Q: What is the target?

A: A helix-turn-helix domain-containing protein from Streptomyces, possibly just one domain of it.

Q: The target sequence is: MMSTEETLRLTVAALMQLTRERQPDVAAAIGLTQPQLSRRQSGKSAWTLTDCDRLAAHWGMPTLDLLAGPTHAAGCLPAARRPTTGTQTAMPLAPPAPAPPAPPTAPPAPAE

The starting antibody Fv, numbered sequentially along each chain, is: VH: EVKLLESGGGLVQPGGSQKLSCAASGFTISDYLMSWVRQAPGKGLEWIGEITSTDGSTNYTPSLKDKFIISRDNAKNTLYLQMSKVRSEDTALYYCARVGGNAFEYWGQGTTLTVSS VL: DIVMTQAAFSNPVTLGTSASISCRSSKSLSLSNGNAFLYWYLQKPGQSPQLLIYQGSYRFSGVPDRFSSSGSGTDFTLRISRVEAEDVGVYYCAQGRDIRRTFGGGTKLEIK

Structure prediction before any mutation:
């Protein structure tokens, strides 16, 4: 049985792998130093609610979706945030793309 | 549809106070990081500050920190900017914005504050 | 603070030709995955700003593919191929590396 914080550490690792971001990249995006992020991921420091809000904003989802576990959070990650070929010049988030969830931070509803 | 509508601008005397509102619709305001950005007449954009989604922590441009207060009312789905000790330099069009991917993805129309000299 | 520098004006362009807008930052915005903490906004006359490009090179939803952004480190360029009348406005670059966001001064694009 994993705590919410243990689950969040797994989610952060999964999302970093999906986006091919490294710890310094994510730390900068959320206002931490790389050592501060490393201590959170190793369990030596706790992730704060402020950190969770910033991680969620960085990855383009509501905080509750980020906290719901790695499988759920990965499914919420906007497709445009994933490298597909390494040469992507921003994939359109238009509805005809077969893959992915709605555009980042857009309502999850199927609104056009 | 995501919409943001600012209000509460107008004419204010120097040294005065004003509270701006940003009514959100199409999403729950406490689910997203929100920001205020302003634009003085004929000038560029200036970030004022932000409020985080779950925790409600605030951060500000340092020169504005003790002068402006960002808050929200989740029951009204509304973001606020409380301004005190306003000066002519605070005359601007004030926007609220919803943040995603560290970008300002959705912007309101803005509300104008004019500080008379 | 990260200072973002833009020229105030682009040379007026003829419809259907290309335009380039430069942006320089006082600190590197590059990420290890090839993305950057660099964003472009367009403010059309009388309108609010709208997001064009995020994370250095990705087009936001609904942005035509004639907009592209390139560059790394401290130097970035927005290119607009086949300029249309609706492209008139002021283009702002912005950084998202720090919690405090900062914008360039804006570059006005005019049509001959």
């Amino acid at each position: 049985m994993m705590s919410t914080e243990e689950t969040l550490r797994l989610t952060v690792a999964a999302l970093m792998q999906l986006t091919r971001e490294r710890q310094p990249d994510v730390a900068a995006a959320i206002g931490l130093t790389q050592p501060q992020l490393s201590r959170r991921q190793s369990g030596k420091s706790a992730w704060t609610l402020t950190d969770c809000d910033r991680l969620a904003a960085h990855w383009g989802m509501p905080t509750l979706d980020l906290l719901a576990g790695p499988t759920h959070a990965a499914g919420c990650l906007p497709a445009a945030r994933r490298p597909t070929t390494g040469t992507q010049t921003a994939m359109p988030l238009a509805p005809p793309a077969p893959a992915p969830p709605a555009p980042p931070t857009a309502p999850p509803a199927p609104a056009e | 549809e995501v919409k943001l509508l600012e209000s509460g601008g107008g004419l204010v005397q120097p040294g005065g106070s004003q509270k701006l509102s940003c009514a959100a619709s199409g999403f729950t305001i406490s689910d997203y990081l929100m920001s205020w950005v302003r634009q003085a007449p004929g000038k560029g954009l200036e970030w004022i500050g932000e409020i985080t989604s779950t925790d409600g922590s605030t951060n500000y441009t340092p020169s504005l920190k003790d002068k402006f207060i960002i808050s929200r009312d989740n029951a009204k789905n509304t973001l606020y900017l409380q301004m005190s000790k306003v000066r002519s330099e605070d005359t601007a069009l004030y926007y609220c914005a919803r943040v995603g991917g560290n970008a300002f993805e959705y912007w309101g129309q803005g509300t104008t504050l004019t500080v008379s000299s | 603070d990260i200072v973002m520098t833009q020229a105030a004006f682009s040379n007026p362009v003829t419809l259907g030709t290309s335009a380039s807008i430069s942006c320089r930052s006082s600190k590197s915005l590059s990420l290890s995955n090839g993305n950057a903490f660099l964003y472009w906004y367009l403010q059309k006359p009388g309108q609010s700003p709208q997001l064009l490009i995020y994370q250095g090179s990705y087009r936001f939803s609904g942005v035509p593919d004639r907009f592209s952004s390139s560059g790394s480190g401290t130097d970035f360029t927005l290119r607009i191929s086949r300029v249309e009348a609706e492209d008139v406005g002021v283009y702002y670059c912005a950084q998202g590396r720090d919690i405090r966001r900062t914008f360039g001064g804006g570059t006005k694009l005019e049509i001959k």

Where does it sit?

A: The heavy chain mainly meets the target helix bearing T50, D53, R54 and A57, while light CDR-L1 lies along T19 to A29. All structures and outcomes here are computed predictions, not measurements.

Q: The first candidate pairs heavy S53R in CDR-H2 with light Y58I in CDR-L2. The serine hydrogen-bonds to target D53 and T63; the tyrosine rests on Q88. What happens to the complex's strength?

A: It is predicted to fall sharply. The arginine loses both side-chain hydrogen bonds, the isoleucine meets A80, and the pose shifts. Arginine's bulk may outweigh its favourable charge.

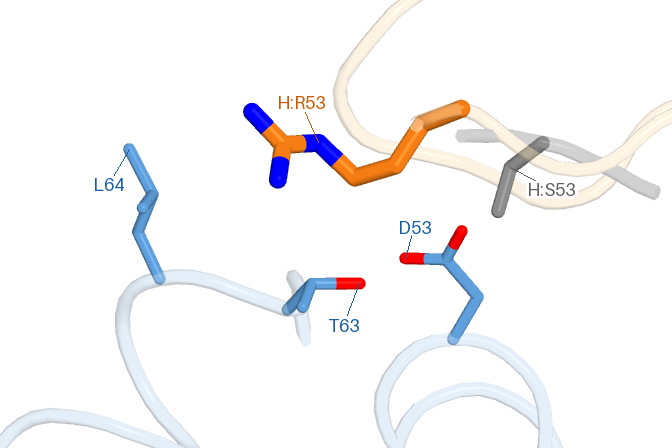
Heavy S53R near target D53 and T63, with old side chains gray, new ones orange and target residues blue. Throughout, dashed lines are the polar contacts of just the one model drawn; the text counts only contacts that most of the models share.

Q: Heavy T54 hydrogen-bonds to target D53; light N33 bonds to T19's backbone. What is your verdict on heavy T54I with light N33R?

A: Very unfavourable for predicted binding. No reliable pose emerges, so blaming the lost hydroxyl or amide is guesswork.

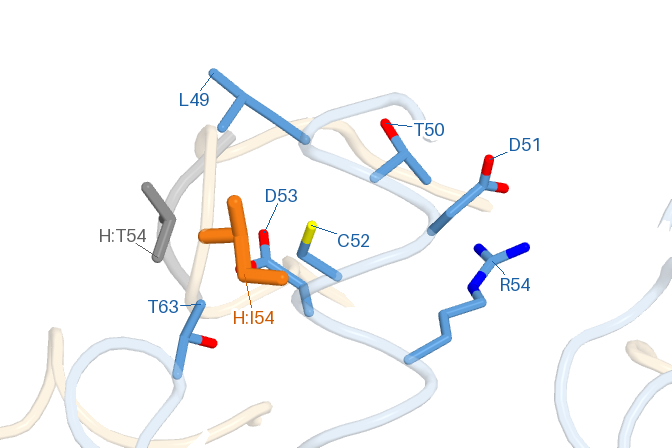
Heavy T54I, overlaid on the earlier pose, near target T50 and D53.

Q: Heavy G101 in CDR-H3 bonds to target A57's backbone, light L31 touches D25, and light D98 in CDR-L3 has no steady partner. Do heavy G101L, light L31R and light D98G weaken the binder?

A: No, it is predicted stronger, becoming the best design so far. The leucine keeps the backbone bond and reaches G60 and P78. The arginine forms a salt bridge with E21, despite nearby R81, and the glycine bonds to A28's backbone. Any of these could contribute.

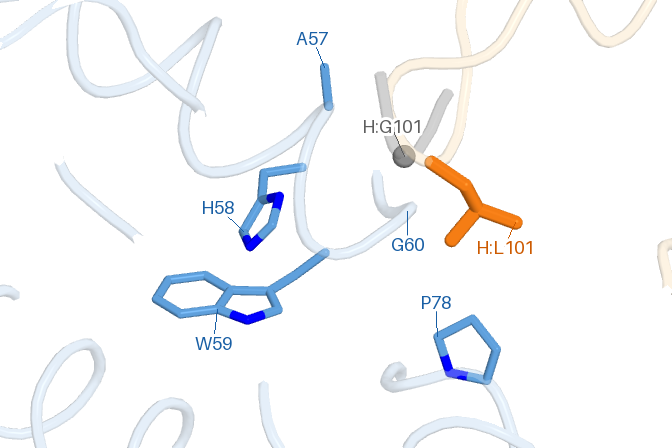
Heavy G101L near target A57, G60 and P78, with the old binder overlaid on the new pose.

Q: Building on that, heavy S57 hydrogen-bonds to target T50, light N33 to T19, and light F37 covers D25, A28 and A29. What do heavy S57G, light N33T and light F37L do?

A: They greatly weaken the modelled complex. Both hydrogen bonds disappear and the leucine misses D25, suggesting the smaller side chains cannot reach.

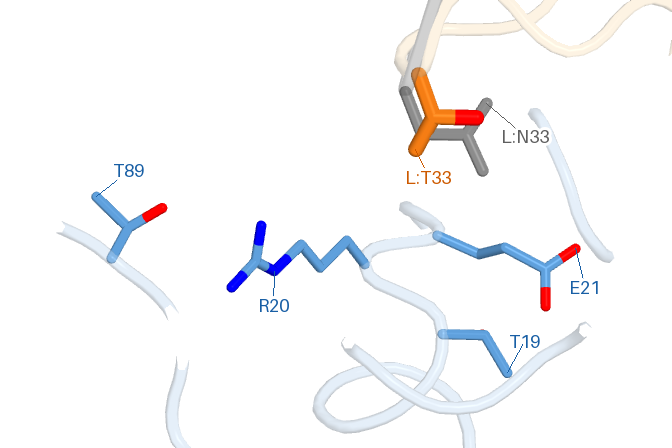
Light N33T near target T19, R20 and E21.

Q: How do you judge heavy S53K with light N35H? The serine bonds to target D53 and T63; the asparagine grazes T89 and M91.

A: Predicted binding drops steeply. The histidine only brushes M91. The lysine bonds to T63 but not D53, which heavy T52 also releases, so a long side chain seems disruptive here.

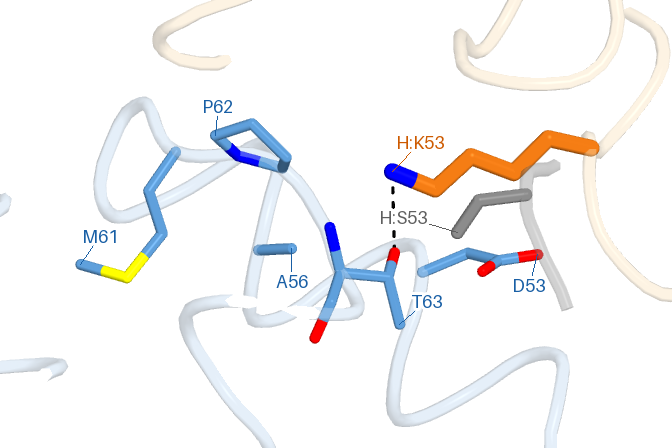
Heavy S53K near target D53 and T63.

Q: Heavy E50 forms a salt bridge with target R54, and light G56 skims M91. Do heavy E50R and light G56A make a weaker binder?

A: Yes, in the prediction. The alanine finds no steady partner, and arginine now faces arginine, probably replacing attraction with repulsion.

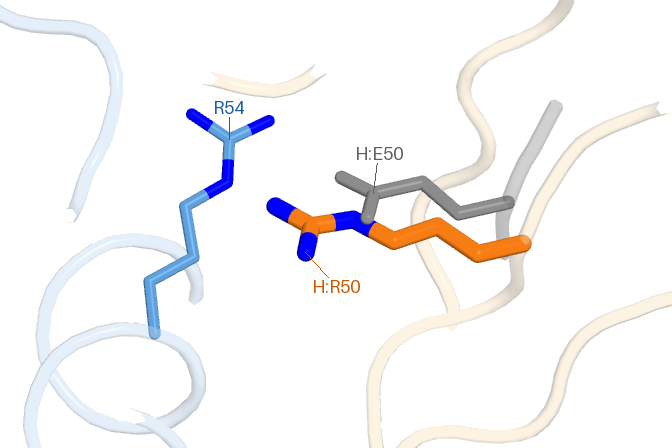
Heavy E50R near target R54.

Q: Light F37 covers target D25, A28 and A29, while light G98 bonds to A28's backbone. How do light F37L and G98D affect the complex?

A: It is predicted to be much weaker. The leucine hardly reaches the alanines and the backbone bond vanishes. A broad ring and a glycine may fit this helix more closely.

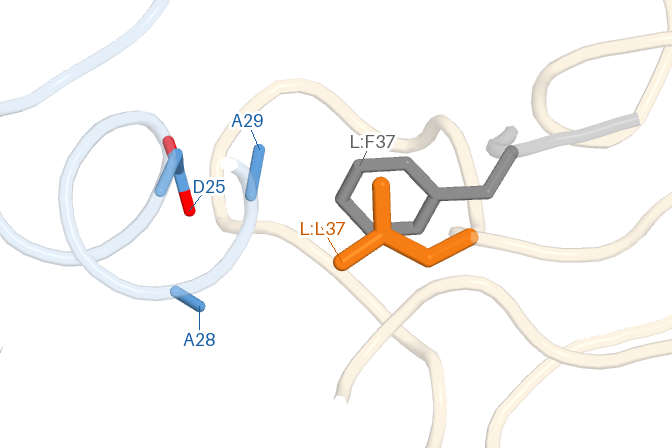
Light F37L near target D25, A28 and A29.

Q: Light G56 grazes target M91, light R97 grazes A28, and light I99 lies against G31 and R54. Your verdict on light G56S, R97E and I99V?

A: Strongly unfavourable in the model. The serine loses M91, the glutamate still grazes A28, and the shorter valine loses G31. These small changes hardly explain the drop, though the pose also moves.

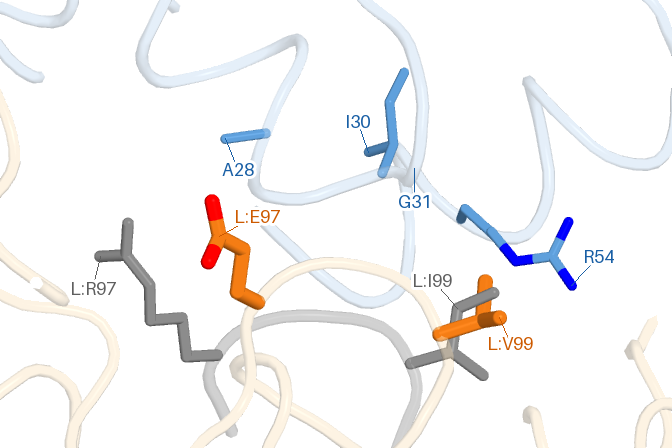
Light I99V and R97E near target A28, G31 and R54.

Q: Heavy S57 hydrogen-bonds to target T50; light R100 has no lasting contact. Do heavy S57T and light R100L weaken binding?

A: No, predicted binding improves, and both are carried forward. Threonine keeps the hydrogen bond and adds packing on T50, plausibly through its methyl group. The leucine makes no steady contact but could help indirectly.

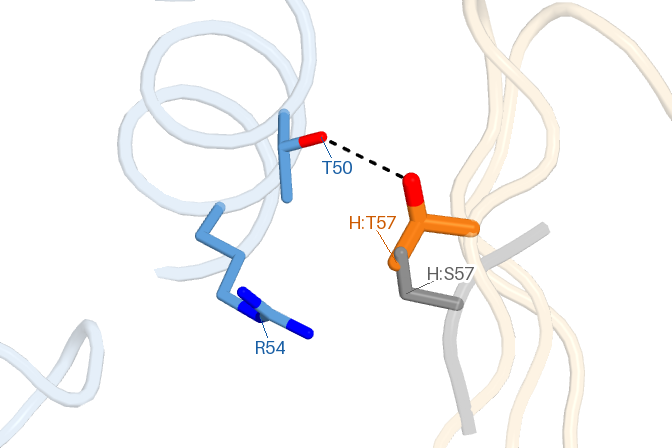
Heavy S57T near target T50 and R54.

Q: Heavy S53 bonds to target D53 and T63, heavy N102 to the backbones of A29, A57 and H58, and light G56 brushes M91. What do heavy S53H, heavy N102V and light G56W do?

A: Predicted binding falls drastically, leaving no dependable pose. Added bulk or the lost amide could be responsible.

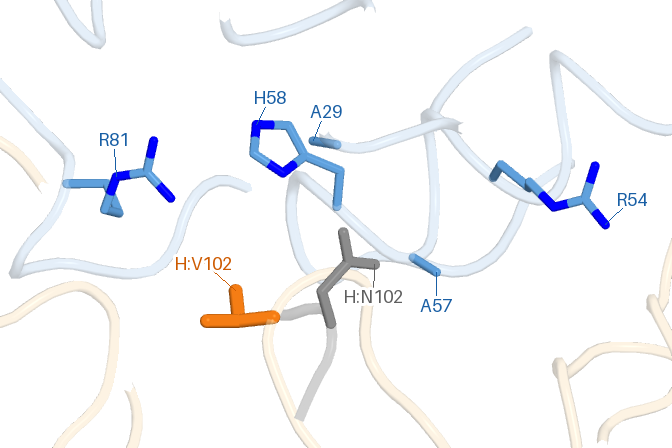
Heavy N102V, overlaid on the earlier pose, near target A29, A57 and H58.

Q: Heavy T57 bonds to target T50, and light F37 covers D25, A28 and A29. How do you rate heavy T57D with light F37Q?

A: Unfavourably; modelled binding goes down. The aspartate touches T50 without bonding, and the glutamine merely skims A29 and H58, probably a poor replacement for a ring against alanines.

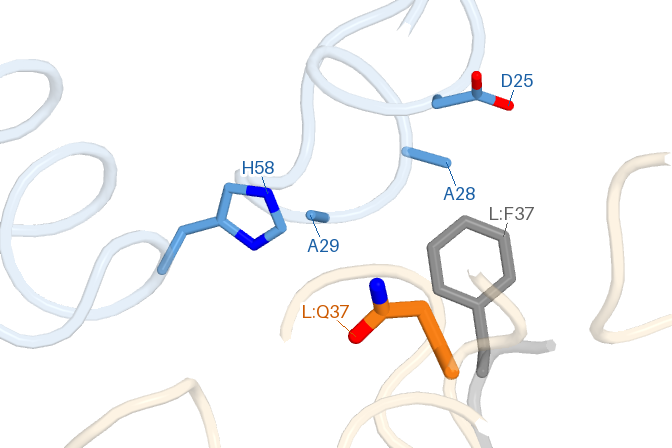
Light F37Q near target A28, A29 and H58.

Q: Heavy T54 touches target L49 and bonds to D53; light I99 contacts G31 and R54. Do heavy T54D and light I99P give a weaker binder?

A: Yes, far weaker by prediction, with no trustworthy pose. Aspartate might repel D53, and proline might distort CDR-L3.

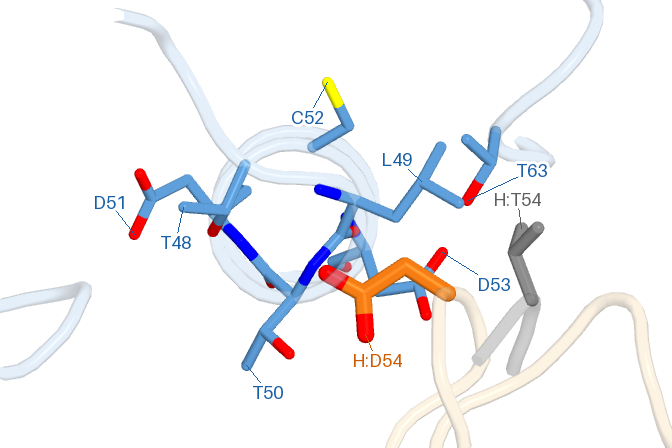
Heavy T54D, overlaid on the earlier pose, near target L49 and D53.

Q: What do light F37Y and G98K do, given the ring's contacts with target D25, A28 and A29 and the glycine's bond to A28?

A: They weaken the predicted complex considerably. Tyrosine bonds to D25's backbone but gives up the packing, and lysine loses A28. Neither position appears to welcome extra bulk.

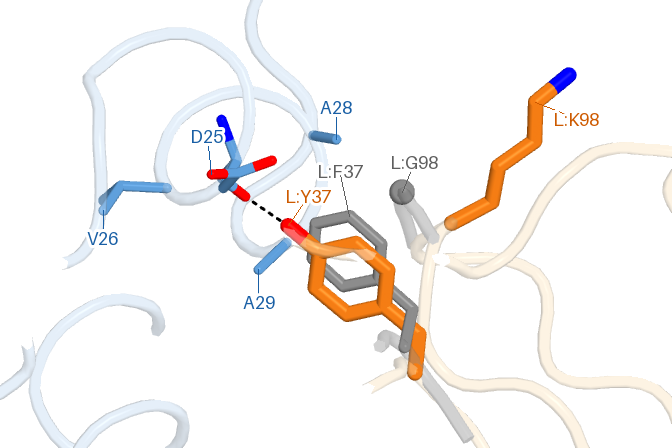
Light F37Y and G98K near target D25, A28 and A29.

Q: Heavy D55 bonds to target T50 and D53, close to the latter's like charge. Light N35 contacts T89 and M91. Your verdict on heavy D55S with light N35D?

A: Favourable; predicted binding rises, making this the best design so far. The serine adds a side-chain bond to D53. With the pose shifted, the aspartate forms a salt bridge with R81, although E21 is close. Better charge matching at either position may explain the gain.

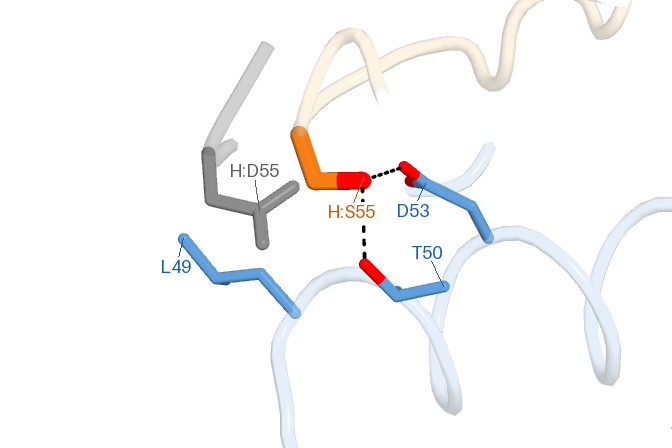
Heavy D55S near target L49, T50 and D53.

Q: Heavy T52 and S53 bond to target D53, the serine also to T63, and heavy L101 rests on G60 and P78. Do heavy T52S, S53Y and L101Y weaken the binder?

A: Yes, greatly, the model predicts. Heavy Y101 keeps leucine's contacts, but positions 52 and 53 lose their side-chain hydrogen bonds, making CDR-H2 the likelier cause.

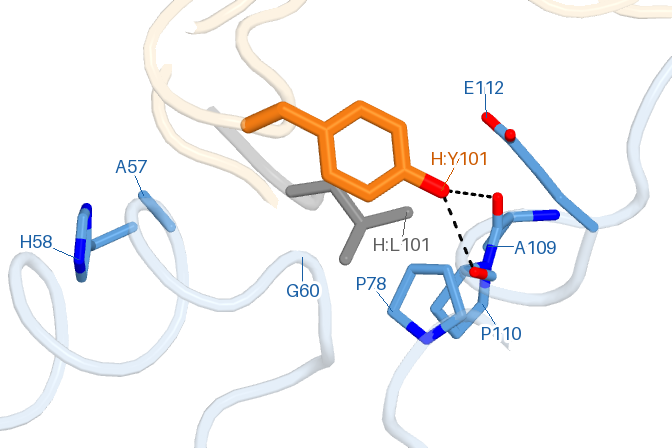
Heavy L101Y near target A57, G60 and P78.

Q: Heavy L101 contacts target G60 and P78, light R31 pairs with E21, and light L100 has no steady partner. What does reverting them, through heavy L101G, light R31L and light L100R, do?

A: It weakens the computed complex substantially. That packing and salt bridge disappear, as does light D35's bridge to R81. The lost contacts probably matter, though their shares are unknown.

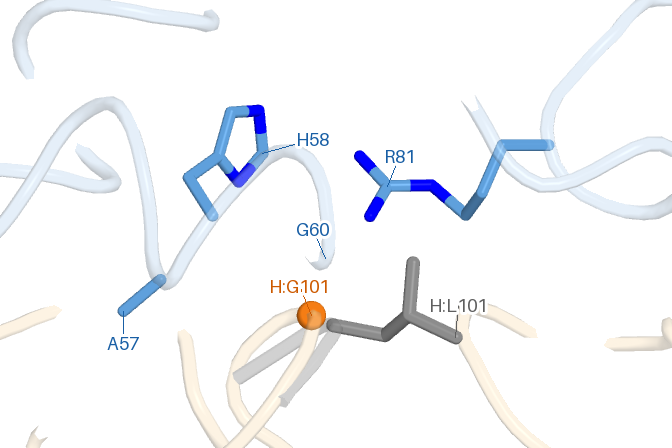
Heavy L101G near target A57 and G60, with the old binder overlaid on the new pose.

Q: Which design is best overall?

A: The one carrying heavy D55S, S57T and G101L with light L31R, N35D, D98G and R100L. It is predicted to bind far better than the start, with a confidently modelled interface.

Its sequence is: VH: EVKLLESGGGLVQPGGSQKLSCAASGFTISDYLMSWVRQAPGKGLEWIGEITSTSGTTNYTPSLKDKFIISRDNAKNTLYLQMSKVRSEDTALYYCARVGLNAFEYWGQGTTLTVSS VL: DIVMTQAAFSNPVTLGTSASISCRSSKSLSRSNGDAFLYWYLQKPGQSPQLLIYQGSYRFSGVPDRFSSSGSGTDFTLRISRVEAEDVGVYYCAQGRGILRTFGGGTKLEIK

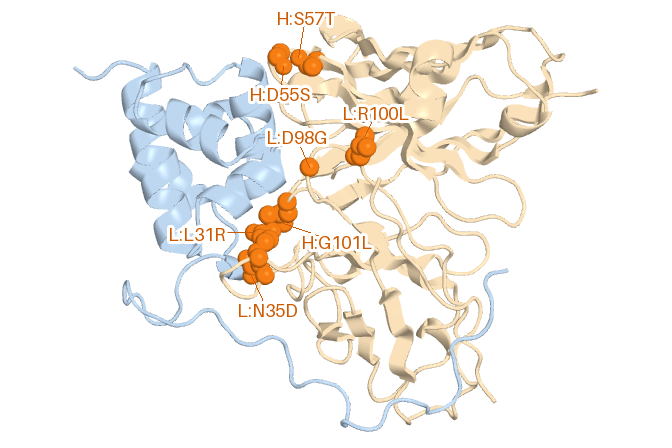
The final complex, with the target pale blue, the binder pale orange and substituted side chains as orange spheres.

Q: What does this target want from a binder?

A: The predictions favour small hydroxyl side chains at heavy 52 to 55 and 57, bonding to target D53, T50 and T63. They favour complementary charges: heavy E50 for target R54, light R31 for E21, and light D35 for R81. Nonpolar packing comes from heavy L101 on G60 and P78, light F37 on A28 and A29, and light I99 on G31 and R54. Heavy N102 and light N33 and G98 bond to the target's backbone.

They disfavour bulk at heavy 53, acids near target D53, a positive charge facing R54, and replacing light F37 or G98. Because substitutions always come in groups, each individual preference remains an inference.